Side-chain swaps in a minibinder against a Leuconostoc fallax bacteriocin immunity protein

The site on this bacteriocin immunity protein from Leuconostoc fallax posed two chemical problems. A binder had to cover a largely nonpolar helical surface interrupted by polar groups, while offering backbone hydrogen bonds to a neighboring strand. All structures and binding effects here were computational judgments of a modelled interface, not measurements.

Target sequence: MKNKRMDAVLEAFNNAYNDPAAMAFPGIADILTKYQPKMNHTAINRSVISALGHDLHIYALLNLGKTSETVNTLIVALGRSWDQDNFAKGISLTLF

Starting binder, 84 residues: SRRFYVVAYVDKEKGTLRALLRDDDGSLIAIEFDENGEIKKIVILSKDPEKDLKIAKRIARALAKGLFPLADEDTYFFLTVEVQ

Backbone model:
Amino acid sequence: MKNKRMDAVLEAFNNAYNDPAAMAFPGIADILTKYQPKMNHTAINRSVISALGHDLHIYALLNLGKTSETVNTLIVALGRSWDQDNFAKGISLTLF
Amino acid sequence: SRRFYVVAYVDKEKGTLRALLRDDDGSLIAIEFDENGEIKKIVILSKDPEKDLKIAKRIARALAKGLFPLADEDTYFFLTVEVQ
Repeated sequence: MKNKRMDAVLEAFNNAYNDPAAMAFPGIADILTKYQPKMNHTAINRSVISALGHDLHIYALLNLGKTSETVNTLIVALGRSWDQDNFAKGISLTLF
Repeated sequence: SRRFYVVAYVDKEKGTLRALLRDDDGSLIAIEFDENGEIKKIVILSKDPEKDLKIAKRIARALAKGLFPLADEDTYFFLTVEVQ
């Protein structure tokens, strides 16, 4: 069983959830509280990671600068699963 | 080369664009564009913000030129950008 990625996500989530600077943003507090019951080794799965990743990516896109270092770290930790879900429909560009 | 995973949002009513860029190394870059396609505001979280700012400007120019013509309505774009 390969769950090193899930461990990284759980650690990053706990760091953000327990960070007063992150939770001071109502949009972040709402999102993190919504997913908190699933953020344990029993309940976490790929669908939960993808949904949390989506909500946080869209939040960060629409709320420029209203994040914290811990939330940004969590976004990065969630990114690969979220990228796989969205990449198949995406455009690819190369800049020289 | 650097690969960025990009989500962008076109607001047709205002004629503006927003983009969130993330790479494999943990950089996170958020960009708000004005109505002329220029960077209005940028937030960079990375280990090397000076280098990433230069890269972000190159990506921003490509997004502004490419995405506005593609959108018929307010919409999100998902793309990967490889920077040589």

The binder's sheet initially lay across the target's helices, with its fifth strand paired to target Ile91, Leu93 and Leu95. Each design was built from, and compared with, the best so far, called the working design.

Design 1 combined V7T, I31L, F78P and Q84N, and was predicted to be severely damaging. No reliable complex emerged. Binder Phe78 had rested against target Trp82 and hydrogen-bonded through its backbone to target Ile91. Proline lacks both the aromatic ring and the amide hydrogen, and may have disrupted strand pairing.

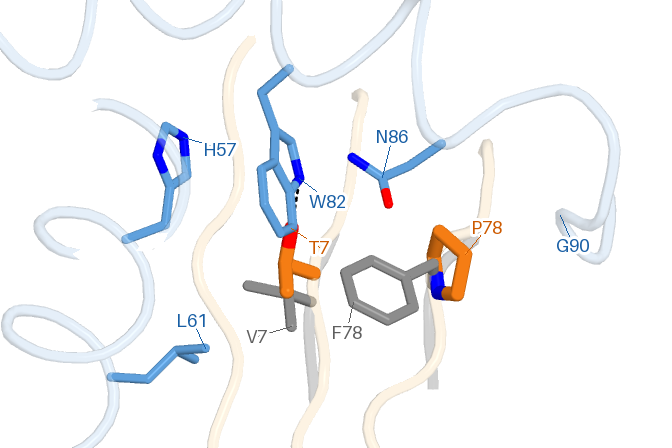
F78P and V7T near target Leu61, Trp82 and Asn86, with old side chains gray, new ones orange and target residues blue. Only one of the repeated predictions is pictured each time, with dashes for its possible hydrogen bonds; a bond that most other predictions lack is treated as absent in the text.

For design 2, with L20V, A30G and Q84G, the predicted effect was strongly negative. The binder could not be placed reliably. All three swaps trimmed contacting side chains, including binder Leu20 over target His57, Ala60 and Leu61; glycine may also have loosened the third strand.

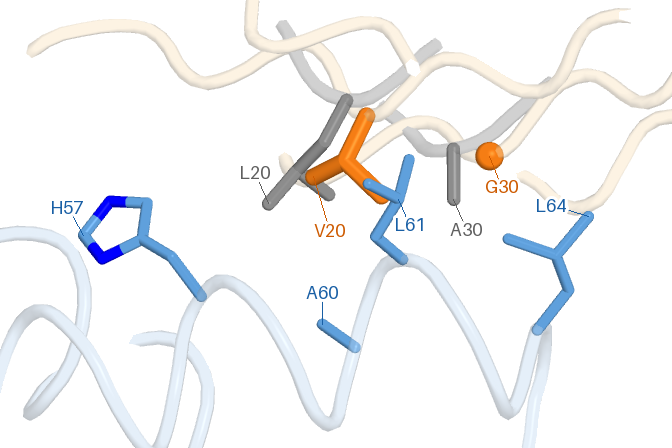
L20V and A30G near target His57, Ala60, Leu61 and Leu64.

Design 3 introduced R58Q, A62K, T80V and Q84E, which were predicted to weaken binding. The binder's helix lost its hydrogen bond to the backbone of target Phe96, and binder positions 80, 82 and 84 lost backbone bonds to the target strand, suggesting that the pairing had frayed.

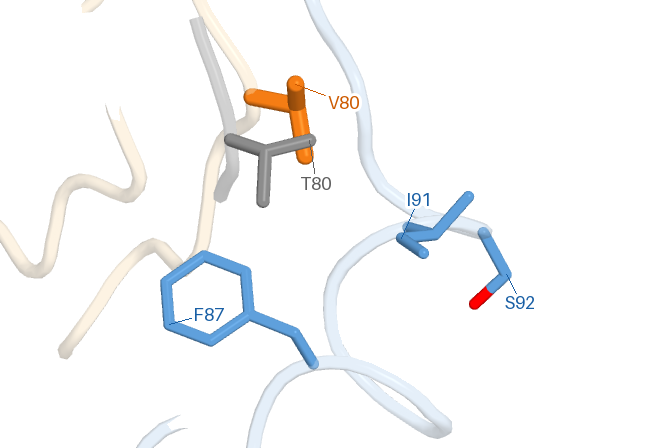
T80V beside target Phe87, Ile91 and Ser92.

In design 4, R22K, D24N, I31L and F77H were predicted to be damaging. Lysine at binder position 22 kept hydrogen bonds to target His57 and Gly79 but lost arginine's salt bridge to target Asp83 and its contact with Val76. The shorter reach may have contributed.

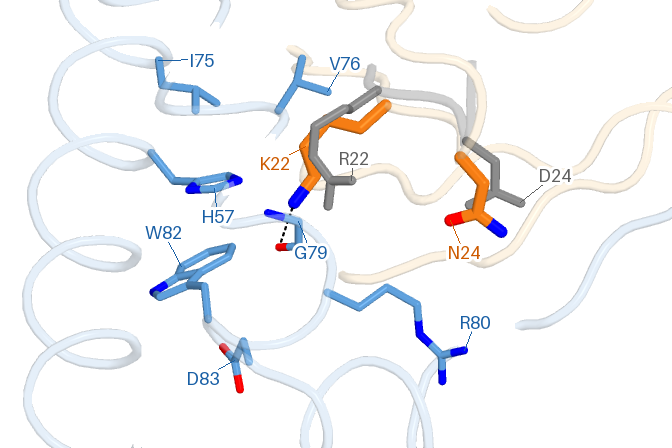
R22K and D24N near target His57, Gly79 and Asp83.

Design 5 carried V7L, V43F, F78Y and E82T, and was predicted to strengthen binding. Binder Leu7 reached target Ile58 as well as Leu61 and Trp82, while binder Tyr78 added a hydrogen bond to target Asp83. Binder Phe43 met target Asn72 instead of Leu64. Fuller coverage plausibly outweighed the loss of binder Arg22's salt bridge. All four swaps entered the working design.

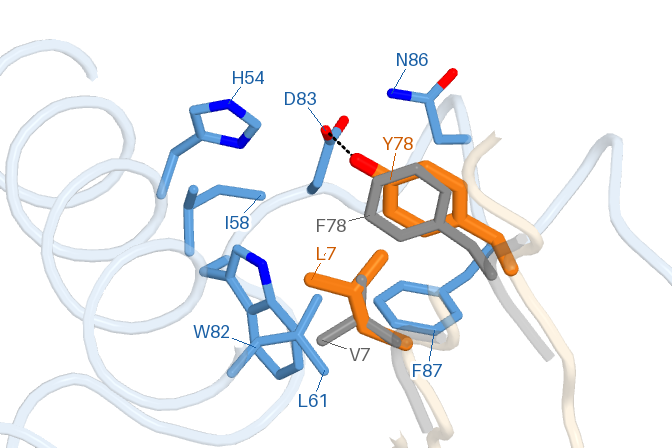
F78Y and V7L near target Ile58, Leu61, Trp82 and Asp83.

The swaps of design 6, R58M, A62S, L70I and Y78H, were predicted to weaken binding greatly. The smaller histidine at binder position 78 lost the hydrogen bond to target Asp83, and methionine at 58 could not replace arginine's bond to target Phe96. Either loss could have mattered.

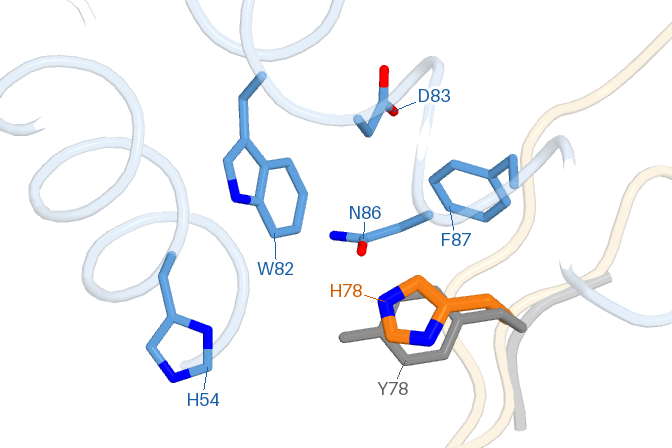
Y78H beside target Asp83, Asn86 and Phe87.

Design 7, with D24E, R58E, Y78W and Q84V, had a large negative predicted effect. Binder Trp78 touched target Trp82 and Phe87 but no longer paired with Ile91, perhaps because of its bulk. Binder position 24 lost its salt bridge to target Arg80, and position 58 its bond to target Phe96.

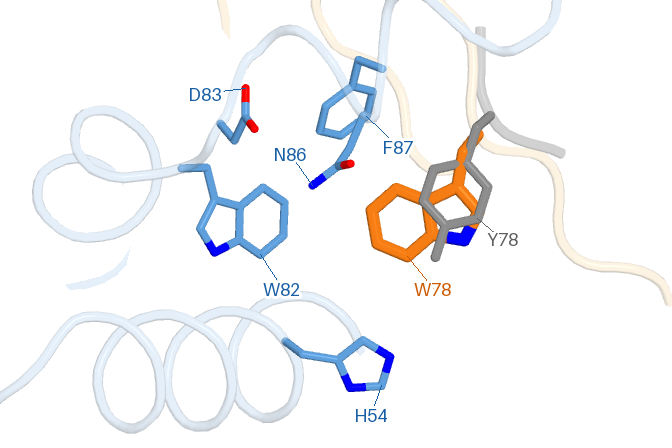
Y78W beside target Trp82, Asn86 and Phe87.

Design 8 combined Y5R, R18K, I31F and L45N, and was predicted to be advantageous. Binder Arg5 formed a salt bridge with target Asp83, and binder Lys18 gained a hydrogen bond to the backbone of target Leu62. These polar contacts were the likelier contributors, since binder positions 31 and 45 only grazed the target. This became the working design.

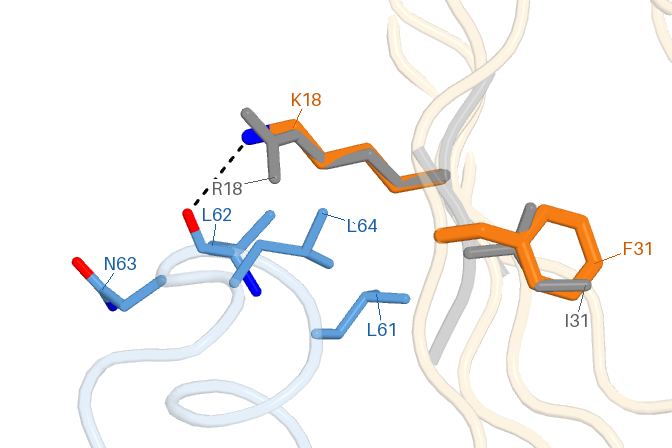
R18K and I31F near target Leu61, Leu62 and Leu64.

In design 9, Y9L, K18W, R58M and Y78L were predicted to be highly damaging. The modelled complex was too uncertain to interpret. The swaps removed binder rings that had covered target Leu61, Leu62, Trp82 and Phe87, along with two side chains that had donated hydrogen bonds.

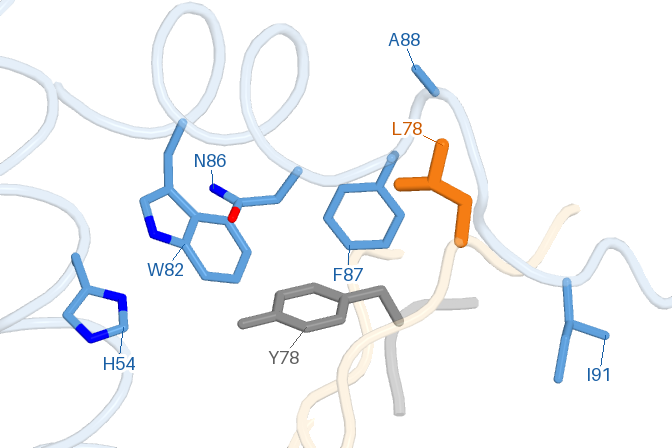
Y78L laid onto the earlier design's pose, near target Trp82, Asn86 and Phe87.

Design 10 made the swaps Y9L, Y78S and T80Q, with a strongly negative predicted effect. Binder Leu9 only brushed target Leu61 and Leu62, and binder Ser78 lost target Trp82, Asn86 and the backbone bond to Ile91. Binder Gln80 stayed paired, pointing toward the missing rings as the cause.

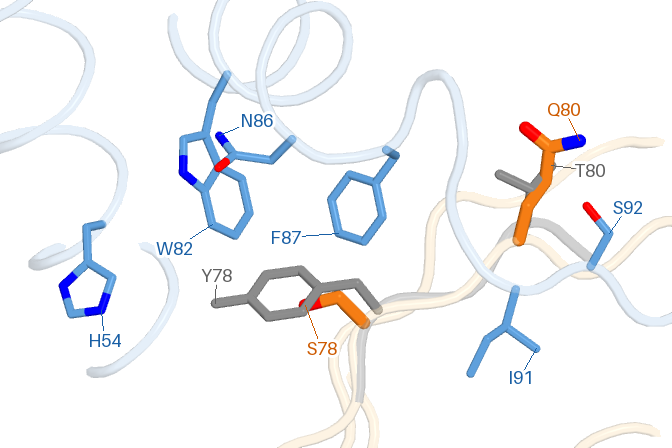
Y78S and T80Q near target Trp82, Phe87 and Ile91.

For design 11, R22L, L28A, F77M and L79D were predicted to weaken binding sharply. No dependable binding mode was found. Aspartate put a charge where binder Leu79 had met target Ile91 and Leu93, a probable mismatch. The swaps also removed a salt-bridge partner of target Asp83 and shortened the side chain over target Ile75.

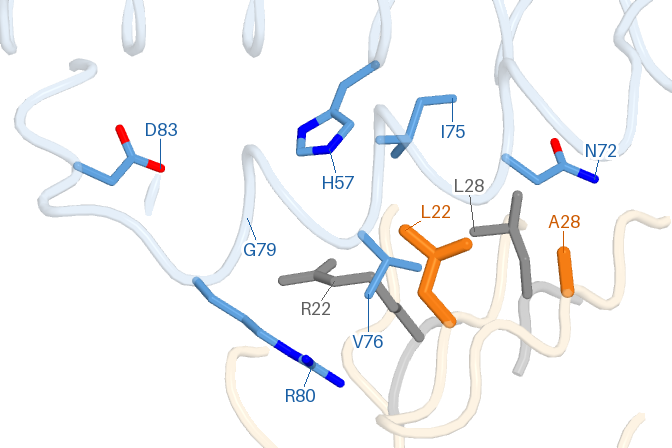
R22L and L28A near target His57, Ile75 and Asp83.

Design 12 introduced L7F, F43I, Y76E and F77Y, and was predicted to be very damaging. Binder positions 7 and 43 kept their partners, but binder Glu76 largely left target Ile58 and Leu61, which tyrosine had covered. Binder Tyr9 also lost its contacts. A carboxylate probably suited this nonpolar patch poorly.

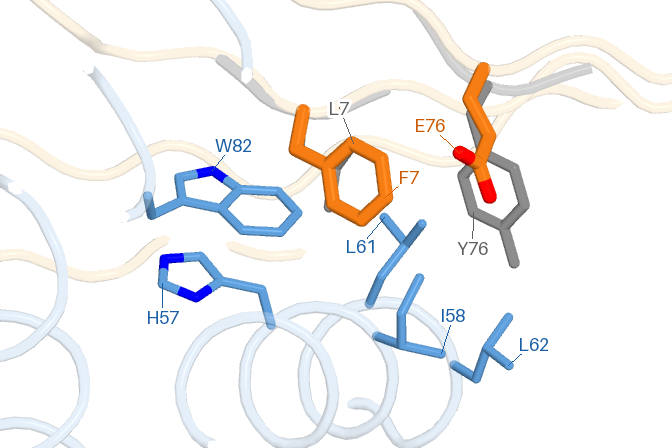
L7F and Y76E near target Ile58, Leu61 and Trp82.

With L7Y, L20M, L79I and T82S in design 13, the predicted effect was strongly negative. Binder Ile79 lost target Leu93, and binder Ala62 lost target Leu95, but the other three swapped positions kept their partners. Such modest changes did not readily explain the size of the effect.

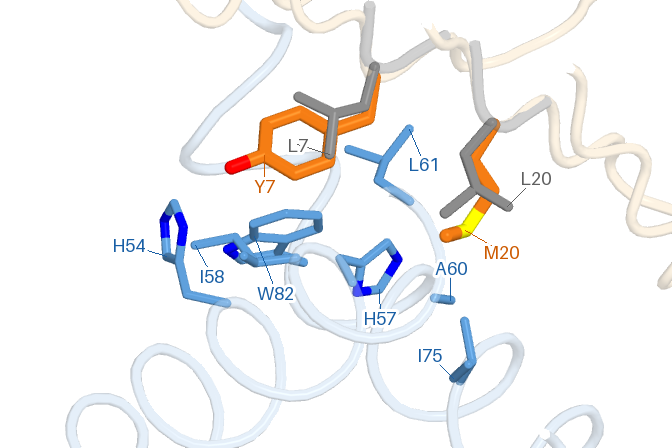
L7Y and L20M near target His57, Ala60, Leu61 and Trp82.

Design 14 carried R5L, L7F and R22Q, which were predicted to be tolerated, with little net change. Both replaced arginines had formed salt bridges with target Asp83, but binder Arg3 stepped in, possibly compensating. The result also suggested that Phe7 alone had not caused design 12's decline. The working design was unchanged.

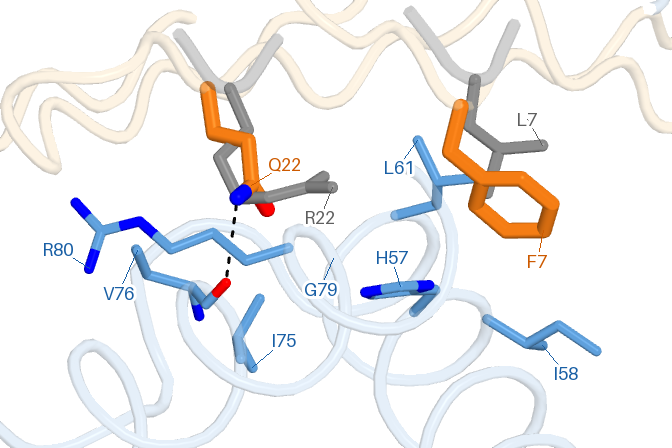
R22Q and L7F near target His57, Leu61 and Val76.

In design 15, R22Q, A62L, Y78R and L79D were predicted to weaken binding greatly. Binder Arg78 left target Trp82 and Phe87 for the region around Asp85 and Lys89, while binder Asp79 lost target Leu93. Since R22Q had appeared in a tolerated design, the new strand charges were likelier causes.

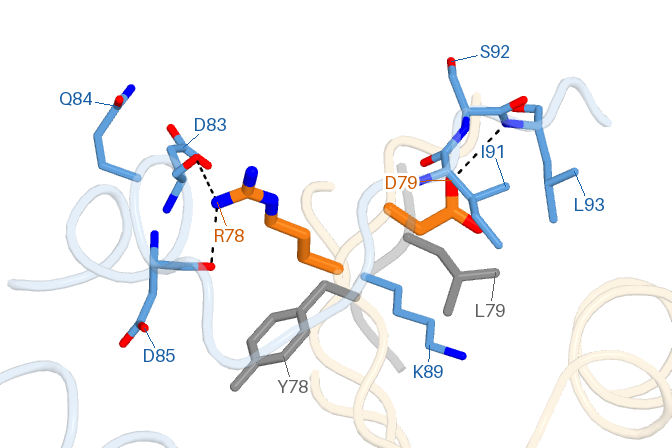
Y78R and L79D near target Asp85, Lys89, Ile91 and Leu93.

Design 16 combined V6A, R22K and F77M, and was predicted to be severely damaging. Binder Lys22 kept its bonds to target His57 and Asp83 but left Val76 and Gly79. The other swaps removed only marginal contacts, so the interface offered little explanation; poorer packing within the binder was possible.

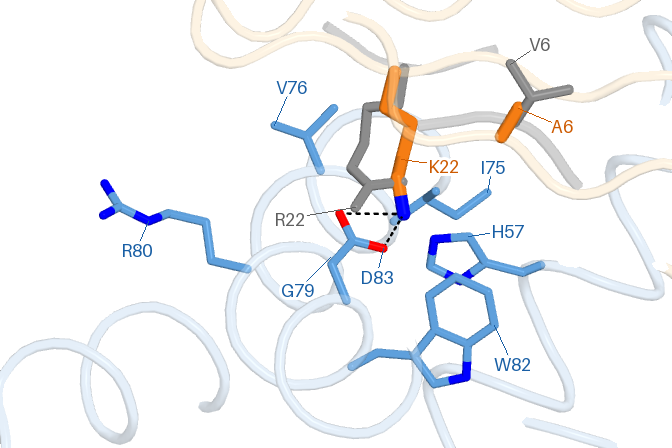
R22K and V6A near target His57, Val76 and Asp83.

For design 17, with L7Y, G66T and L79V, the predicted effect was positive. Binder Thr66 reached target Leu93, where glycine had made no lasting contact, and binder Val79 retained target Ile91 and Leu93. Binder Tyr78 gained a hydrogen bond to target Asn86. Tyr7 kept leucine's partners, as it had in design 13, so better enclosure of the target strand was the more plausible explanation. All three swaps were kept.

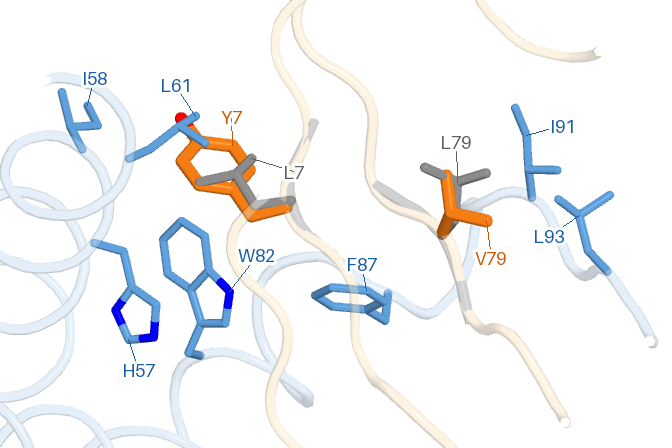
L7Y and L79V near target Leu61, Trp82, Ile91 and Leu93.

Design 17 was the best overall, combining the swaps of designs 5, 8 and 17. Its interface was confidently modelled, and it was predicted to bind far better than the start.

Final binder: SRRFRVYAYVDKEKGTLKALLRDDDGSLIAFEFDENGEIKKIFINSKDPEKDLKIAKRIARALAKTLFPLADEDTYFYVTVTVQ

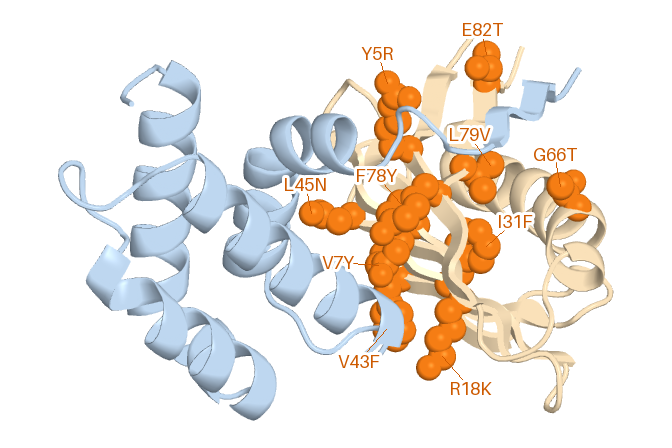
The final complex, with the target pale blue, the binder pale orange and side chains differing from the start as orange spheres.

Because swaps always came in groups, preferences at single positions remained inferences. The predictions favored continuous pairing of binder positions 78, 80, 82 and 84 with target Ile91, Leu93 and Leu95. Nonpolar residues at binder positions 79 and 81, with small side chains at 62 and 66, covered that strand, and binder Arg58 and Gln84 held its end. On the helices, the predictions favored tyrosine at binder position 78 against target Trp82, Asn86 and Phe87, and leucine or an aromatic ring at 7 against target Ile58 and Leu61. They also favored tyrosines at binder positions 9 and 76, leucines at 20 and 28, and an arginine within reach of target Asp83. They disfavored carboxylates at binder positions 76 and 79, lysine at 22, loss of Arg58, and anything tried at 78 other than phenylalanine or tyrosine.